Side-chain changes in a minibinder for a SAM-dependent methyltransferase

The target is a SAM-dependent methyltransferase from Bacillota, or possibly one domain of it.

Target sequence: MKLSKRLKAISDLINPNSKVIDVGSDHAFLDIYLNKYKNCQCLAIDKSKYCTETAIDNARKFEADIKAITNDGLNGITLNDEIIVISGMGTRNIIKILNFDLTNNLILSSHTNIDDLKNFLDKKGYYIYKELIIEDGKTYNIIYAKHKGGAQ

Starting binder sequence: QESYKDEVEKLLKILKAALAALKKKMKGGNDTFSSKTSRKAYDRLKMMVEYYEDAAKNDDDDYDISDDDVEMVKYLAEEPKKISKK

All structures and all shifts in binding were predicted by computation, and none was checked by experiment.

1. The change Met48Gly, in the binder's second helix, gave a mutant that was predicted to bind more tightly than the starting design. The methionine had rested against target Tyr50, whereas glycine only grazed that ring, and binder Arg44 lost its contact with Tyr50 too. These losses did not explain the gain. Removing a long side chain may have let the helix settle more comfortably against the target, although glycine usually makes a helix less stable. This mutant became the reference, the best design so far and the one on which the next change was made.

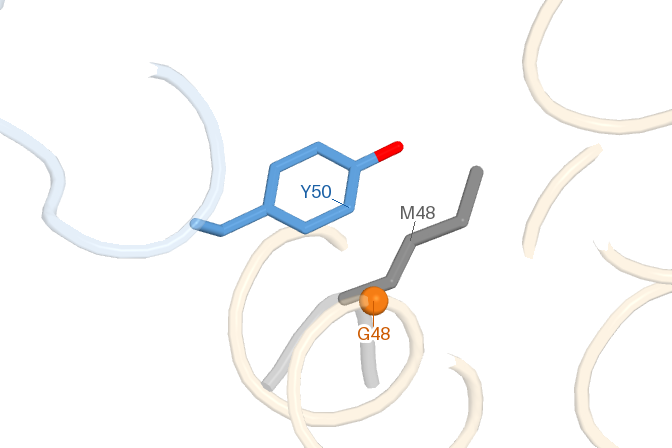
Met48Gly is shown beside target Tyr50, with the old side chain in gray, the new residue in orange and the target in blue. Each close-up shows one of several predicted models, with close polar atoms joined by dashes; a bond that most other predictions lack is treated as absent in the text.

2. With Tyr51Trp, also in the second helix, predicted affinity fell. The binder's tyrosine had lain against target Ser48, Tyr50 and Cys51. Tryptophan kept the first two contacts but no longer met Cys51. Its larger, fused ring probably fitted this spot less well, so the extra aromatic surface brought no benefit. Tyr51 was kept.

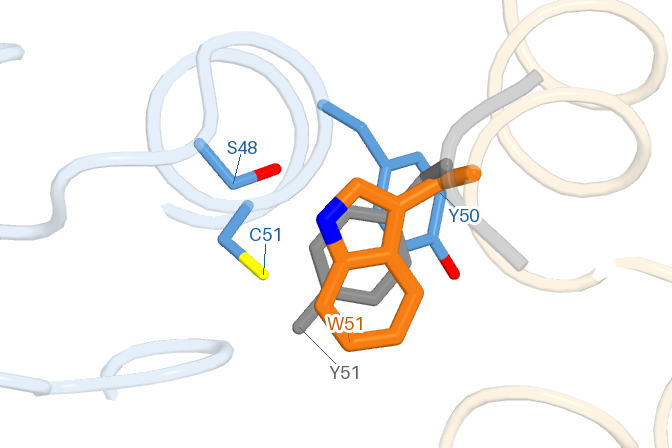
Tyr51Trp is shown with target Ser48, Tyr50 and Cys51.

3. Asp69Arg and Met72Ile were made together in the third helix, and the mutant ranked worse than the reference. Binder Asp69 had sat near target Asp26, another negative charge, and arginine turned this pairing into a salt bridge. At position 72, the branched isoleucine kept methionine's contact with target His27 but exchanged Thr54 for Phe29. Elsewhere, binder Glu7 lost a salt bridge to target Lys138. An attractive new charge pair was therefore not enough, though the loss could not be assigned to either change alone. Both were discarded.

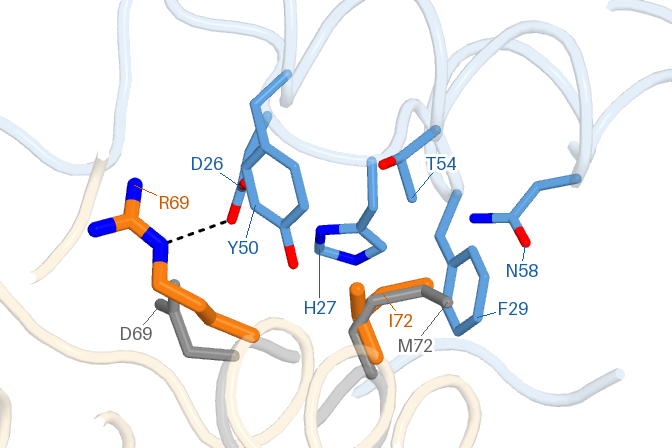
Asp69Arg and Met72Ile are shown with target Asp26, His27, Phe29, Tyr50, Thr54 and Asn58.

4. The modelled interaction got weaker with Tyr63His, in the loop between the binder's second and third helices. Tyrosine had made a hydrogen bond to target Lys47 and nestled against Met89 and Asn93. Histidine, shorter and more polar, only brushed target Asn93 and His111. The neighbouring binder residue, Asp64, also lost its backbone hydrogen bond to target Gly88 and its packing against Gly88 and Tyr140. The tyrosine thus seemed to help seat the loop as well as making contacts of its own, and it was retained.

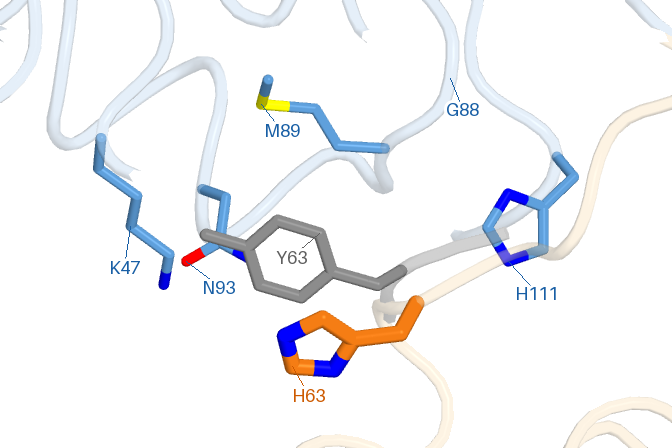
Tyr63His is shown with target Lys47, Gly88, Met89, Asn93 and His111.

5. The mutant combining Tyr52Arg in the second helix with Asp64Trp in the loop came out far behind in the prediction. Binder Tyr52 had made only glancing contact with target His27 and Tyr50. Asp64 had been much more involved, with a salt bridge to target Lys138, a hydrogen bond to Tyr140, a backbone hydrogen bond to Gly88 and close contact with His111. The mutant could not be placed reliably on the target, so its contacts were unknown. Replacing a small, well-paired acid with a bulky ring was the likelier cause, but the new arginine could also have contributed. Neither change was kept.

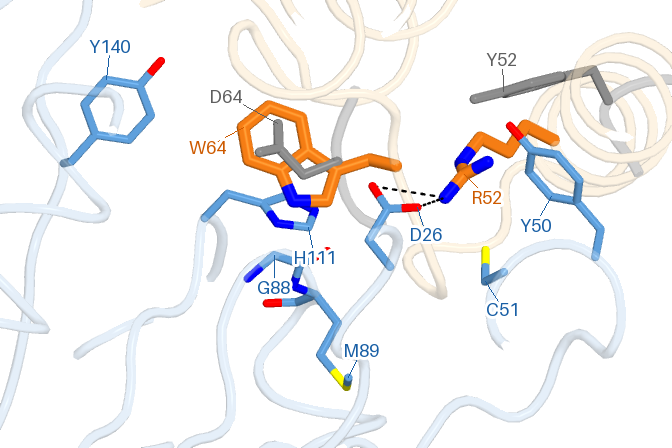
Tyr52Arg and Asp64Trp are shown with target Asp26, Tyr50, Cys51, Gly88, Met89, His111 and Tyr140.

6. Asp62Arg, in the same loop, was predicted to bind more weakly. The aspartate had formed hydrogen bonds with the backbone of target Gly90, Arg92 and Asn93, and with the side chains of Asn93 and Thr112. This stretch leads into a target helix, where exposed backbone NH groups typically welcome a short, negative side chain. Arginine made none of these bonds and brought its positive charge close to target Lys47. Binder Tyr63 also came away from target Met89 and Asn93. A new hydrogen bond from binder Asp61 to target Asn93 evidently did not compensate, and Asp62 stayed.

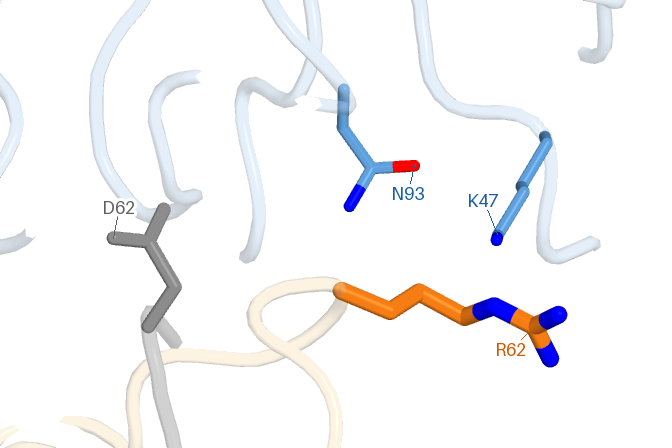
Asp62Arg is shown with target Lys47 and Asn93, with the earlier binder superimposed on the mutant's pose.

7. Predicted affinity rose when Lys40Arg in the second helix was paired with Asp68Glu in the third. Arginine preserved the lysine's salt bridge to target Asp57 and remained close to the like-charged Arg60. At position 68, aspartate had formed a salt bridge with target Arg6 and touched Phe29. Glutamate, longer by one methylene group, gave up that bridge but hydrogen-bonded to both the backbone and side chain of target Ser4 and lay against Leu7 and Phe29. Binder Arg44 regained contact with target Tyr50, and binder Asp69 gained a hydrogen bond to His27, while binder Asp64 lost its links to Gly88 and Lys138. The glutamate's extra reach offered a plausible explanation, but neither change was tested alone. Both entered the reference.

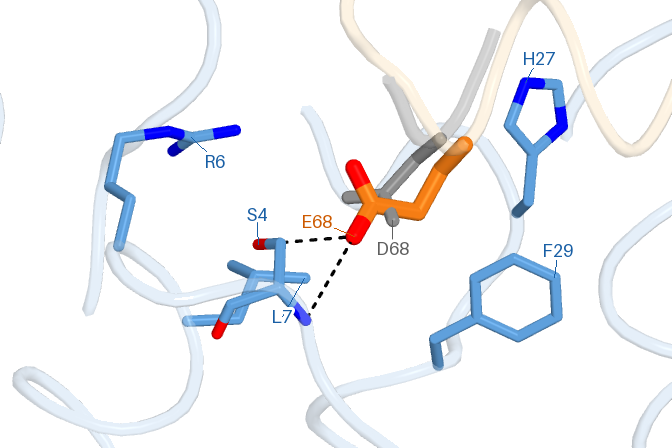
Asp68Glu is shown with target Ser4, Arg6, Leu7, His27 and Phe29.

8. With Tyr51Asn, the mutant ranked far worse. The binder's tyrosine had covered target Ser48, Tyr50 and Cys51, and with asparagine in its place no dependable binding arrangement emerged. A small amide offers little flat surface to a partner such as target Tyr50, and asparagine is also a poor helix former. Taken with the tryptophan mutant, this suggested that the position needed a ring of moderate size. The reference was unchanged.

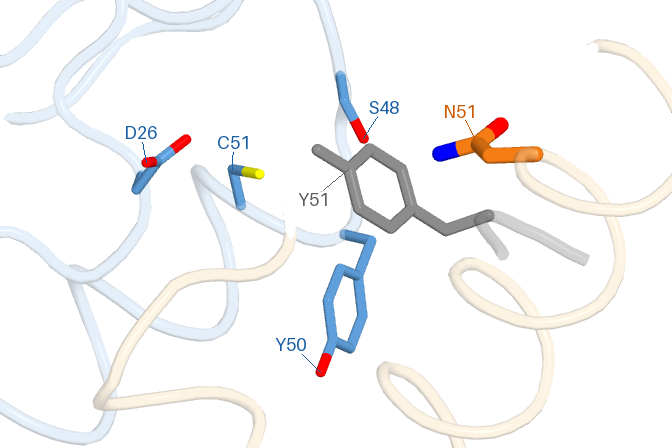
Tyr51Asn is shown with target Asp26, Ser48, Tyr50 and Cys51, with the mutant superimposed on the reference's pose.

9. Met47Leu, in the second helix, left predicted affinity about the same. Methionine had stretched across target Lys49, Tyr50 and Glu53, and leucine reached only the first two. Binder Tyr63 also lost its hydrogen bond to target Lys47. Either hydrophobic side chain appeared able to cover the target's aromatic ring and the carbon chain of its lysine. With no advantage to leucine, Met47 remained.

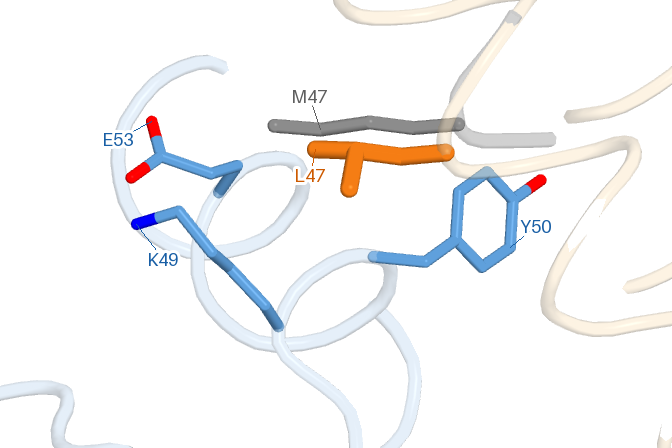
Met47Leu is shown with target Lys49, Tyr50 and Glu53.

10. The change Glu71Ala, in the third helix, made little difference to the modelled interaction. The glutamate had only skimmed target Phe29, and alanine made no consistent contact with the target. The position apparently lay at the rim of the interface, where removing a charged side chain cost little and gained little. The change was not carried forward.

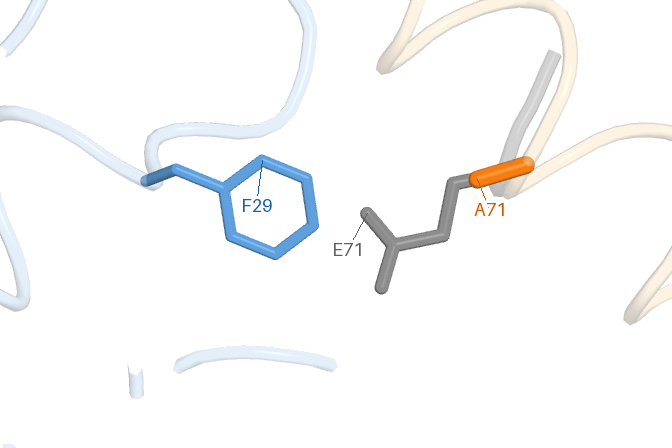
Glu71Ala is shown beside target Phe29.

11. The Arg44Leu mutant, altered in the second helix, came out ahead in the prediction. Arginine had touched target Tyr50, Glu53 and Thr54, with a hydrogen bond to Thr54 and a salt bridge to Asp57. Leucine simply leaned against Glu53. One turn away, binder Arg40 gained a hydrogen bond to the backbone of target Glu53, while binder Tyr63 lost its bond to target Lys47 and binder Asp64 its packing against Tyr140. The contacts alone did not account for the improvement. Possibly the second arginine had been redundant, since Arg40 already paired with target Asp57, and a compact, helix-favoring leucine eased crowding between two positive charges. Leu44 joined the reference.

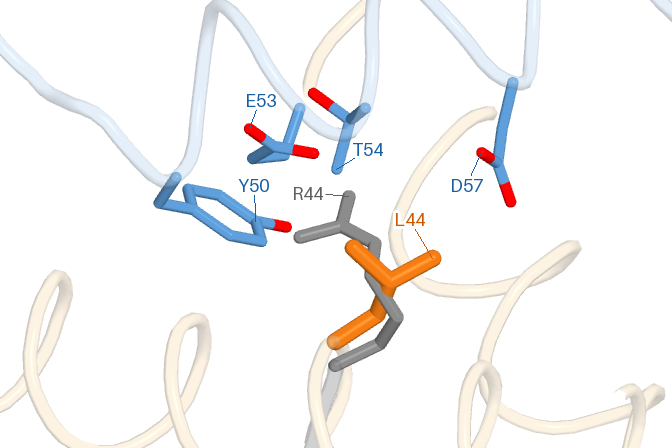
Arg44Leu is shown with target Tyr50, Glu53, Thr54 and Asp57.

12. Asp67Lys, at the start of the third helix, was predicted to bind far more weakly. The aspartate had been close to target Asp136, so reversing its charge might have been expected to help. Yet lysine formed no salt bridge and only grazed target Ser4 and Asp136. Binder Tyr4 picked up contacts with target Asp136 and Gly137, but binder Leu44 left Glu53, Asp60 lost its salt bridge to target Arg92, and Asp61 lost a backbone hydrogen bond to target His111. Such scattered effects suggested that the binder had shifted. An acid in the first turn of a helix often stabilizes it, and Asp67 may have played that role. It was retained.

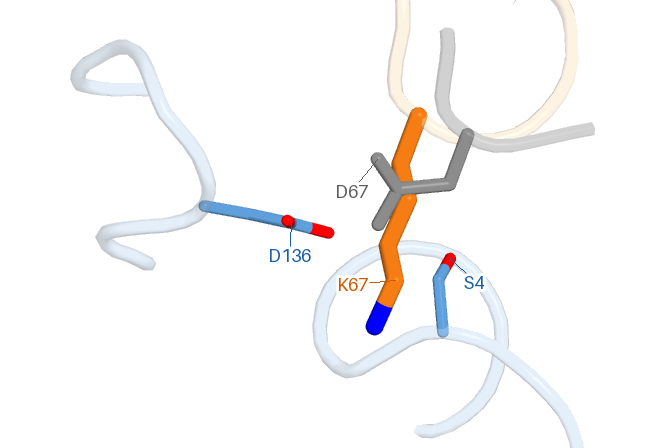
Asp67Lys is shown with target Ser4 and Asp136.

13. With Met72Val, in the third helix, the mutant ranked about level with the reference. Methionine had contacted target His27, Thr54 and Asn58. The shorter valine kept His27 and Thr54 and met Phe29 in place of Asn58. Elsewhere the binder lost hydrogen bonds from Asp61 to target His111 and from Tyr63 to target Asn93, along with a contact between Tyr75 and target Lys61. The site therefore seemed to tolerate a branched hydrophobic residue. This hinted, without proof, that Asp69Arg had been the more costly change in mutant 3. Met72 stayed.

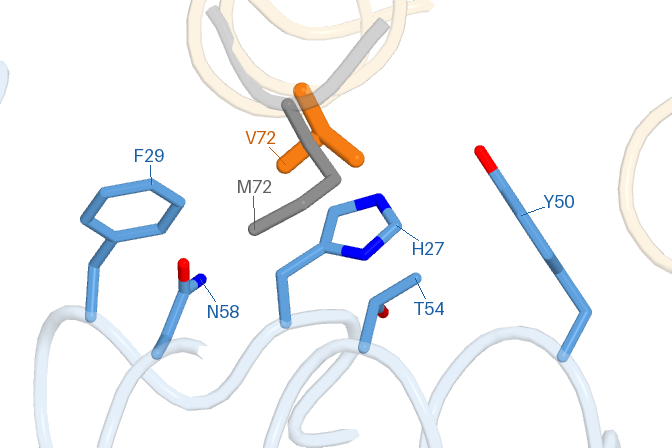
Met72Val is shown with target His27, Phe29, Tyr50, Thr54 and Asn58.

14. Tyr51His in the second helix was combined with Asp69Ala in the third, and the modelled interaction got stronger. Histidine gave up the tyrosine's contact with target Cys51 but kept a ring against Tyr50 and made a hydrogen bond to Ser48. Alanine sacrificed the aspartate's hydrogen bond to target His27 while removing a negative charge from beside Asp26. In the binder's loop, Asp60 gained a hydrogen bond to target Asn93, Tyr63 recovered its bond to Lys47, and Asp64 regained its backbone bond to Gly88. The binder lost hydrogen bonds from Asp61 to target His111 and from Tyr63 to Asn93, as well as a contact between Glu71 and target Phe29. A compact polar ring and relief of charge repulsion could each have helped, and their shares could not be separated. This mutant became the reference.

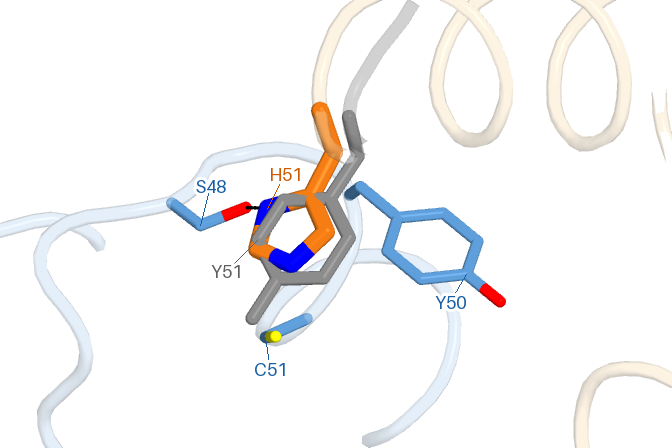
Tyr51His is shown with target Ser48, Tyr50 and Cys51.

15. Asp43Arg and Met47Leu, both in the second helix, together left predicted affinity essentially unchanged. Binder Asp43 had made no persistent contact with the target. Arginine reached target Glu53 and formed a salt bridge, but also approached the positive Lys49, so attraction and repulsion may have cancelled. Leucine matched methionine's contacts with target Lys49, Tyr50 and Glu53, and binder Tyr63 lost its hydrogen bond to target Lys47, as it had in mutant 9. Neither change was adopted.

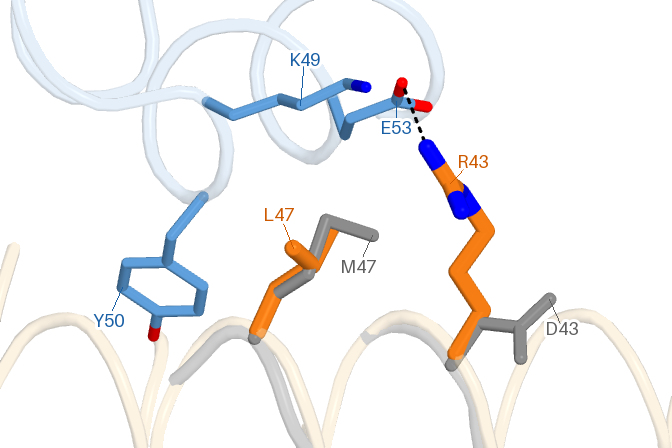
Asp43Arg and Met47Leu are shown with target Lys49, Tyr50 and Glu53.

16. The Tyr4Asp mutant, changed in the first helix, came out behind in the prediction. Tyrosine had had no regular partner on the target, whereas aspartate formed a salt bridge with target Lys138. At the same time, binder Asp62 lost its hydrogen bonds to the backbone of target Gly90 and Asn93 and its packing against Arg92. The new peripheral charge pair may have drawn the binder away from a more valuable set of bonds. Tyr4 was kept.

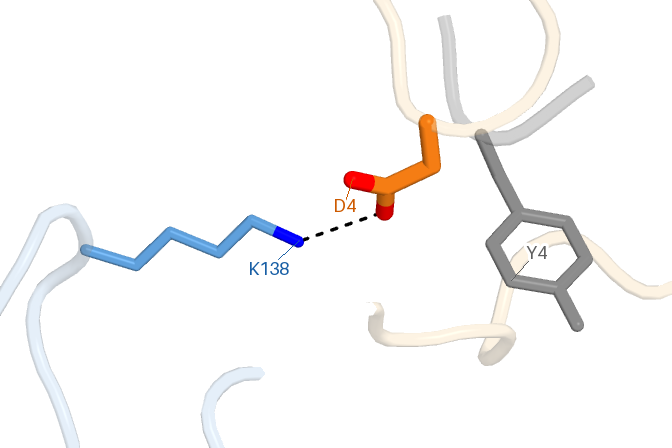
Tyr4Asp is shown beside target Lys138.

The best design overall was mutant 14, which carried Lys40Arg, Arg44Leu, Met48Gly, Tyr51His, Asp68Glu and Asp69Ala. It ranked far better than the starting design, and its interface was predicted with confidence.

Final binder sequence: QESYKDEVEKLLKILKAALAALKKKMKGGNDTFSSKTSRRAYDLLKMGVEHYEDAAKNDDDDYDISDEAVEMVKYLAEEPKKISKK

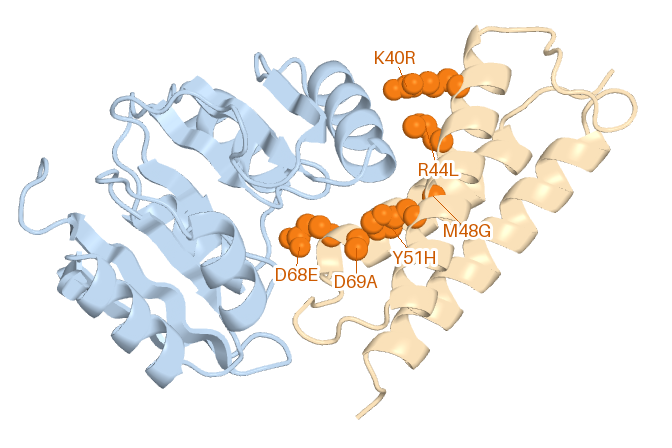
The whole final complex is shown with the target in pale blue, the binder in pale orange and the side chains that differ from the start as orange spheres.

The predictions favored a binder that kept its acidic loop intact. Binder Asp62 supplied a short acid for target Gly90, Arg92, Asn93 and Thr112, and Tyr63 a long aromatic side chain for target Lys47, Met89 and Asn93. On either side, binder Asp60 paired with target Arg92, and Asp64 with Lys138 and Tyr140.

Along the target helix bearing Tyr50, the favored binder offered methionine or leucine at position 47, a single ring at 51, leucine at 44, glycine at 48 and a positive residue at 40 facing target Glu53 and Asp57. In the binder's third helix, the predictions favored aspartate at 67 and a hydrophobic residue at 72 against target His27 and Thr54. Glutamate at 68, reaching target Ser4, Leu7 and Phe29, and alanine at 69 were also favored, although these, like Arg40 and His51, were supported only as parts of paired changes.

The predictions argued against reversing the charge at binder positions 62 or 67, shortening Tyr63, placing tryptophan or asparagine at 51 and, less certainly, putting a bulky ring at 64. No mutant that introduced a side chain forming a new salt bridge came out ahead, so added charge pairs appeared less valuable on this target than a good fit and an undisturbed loop.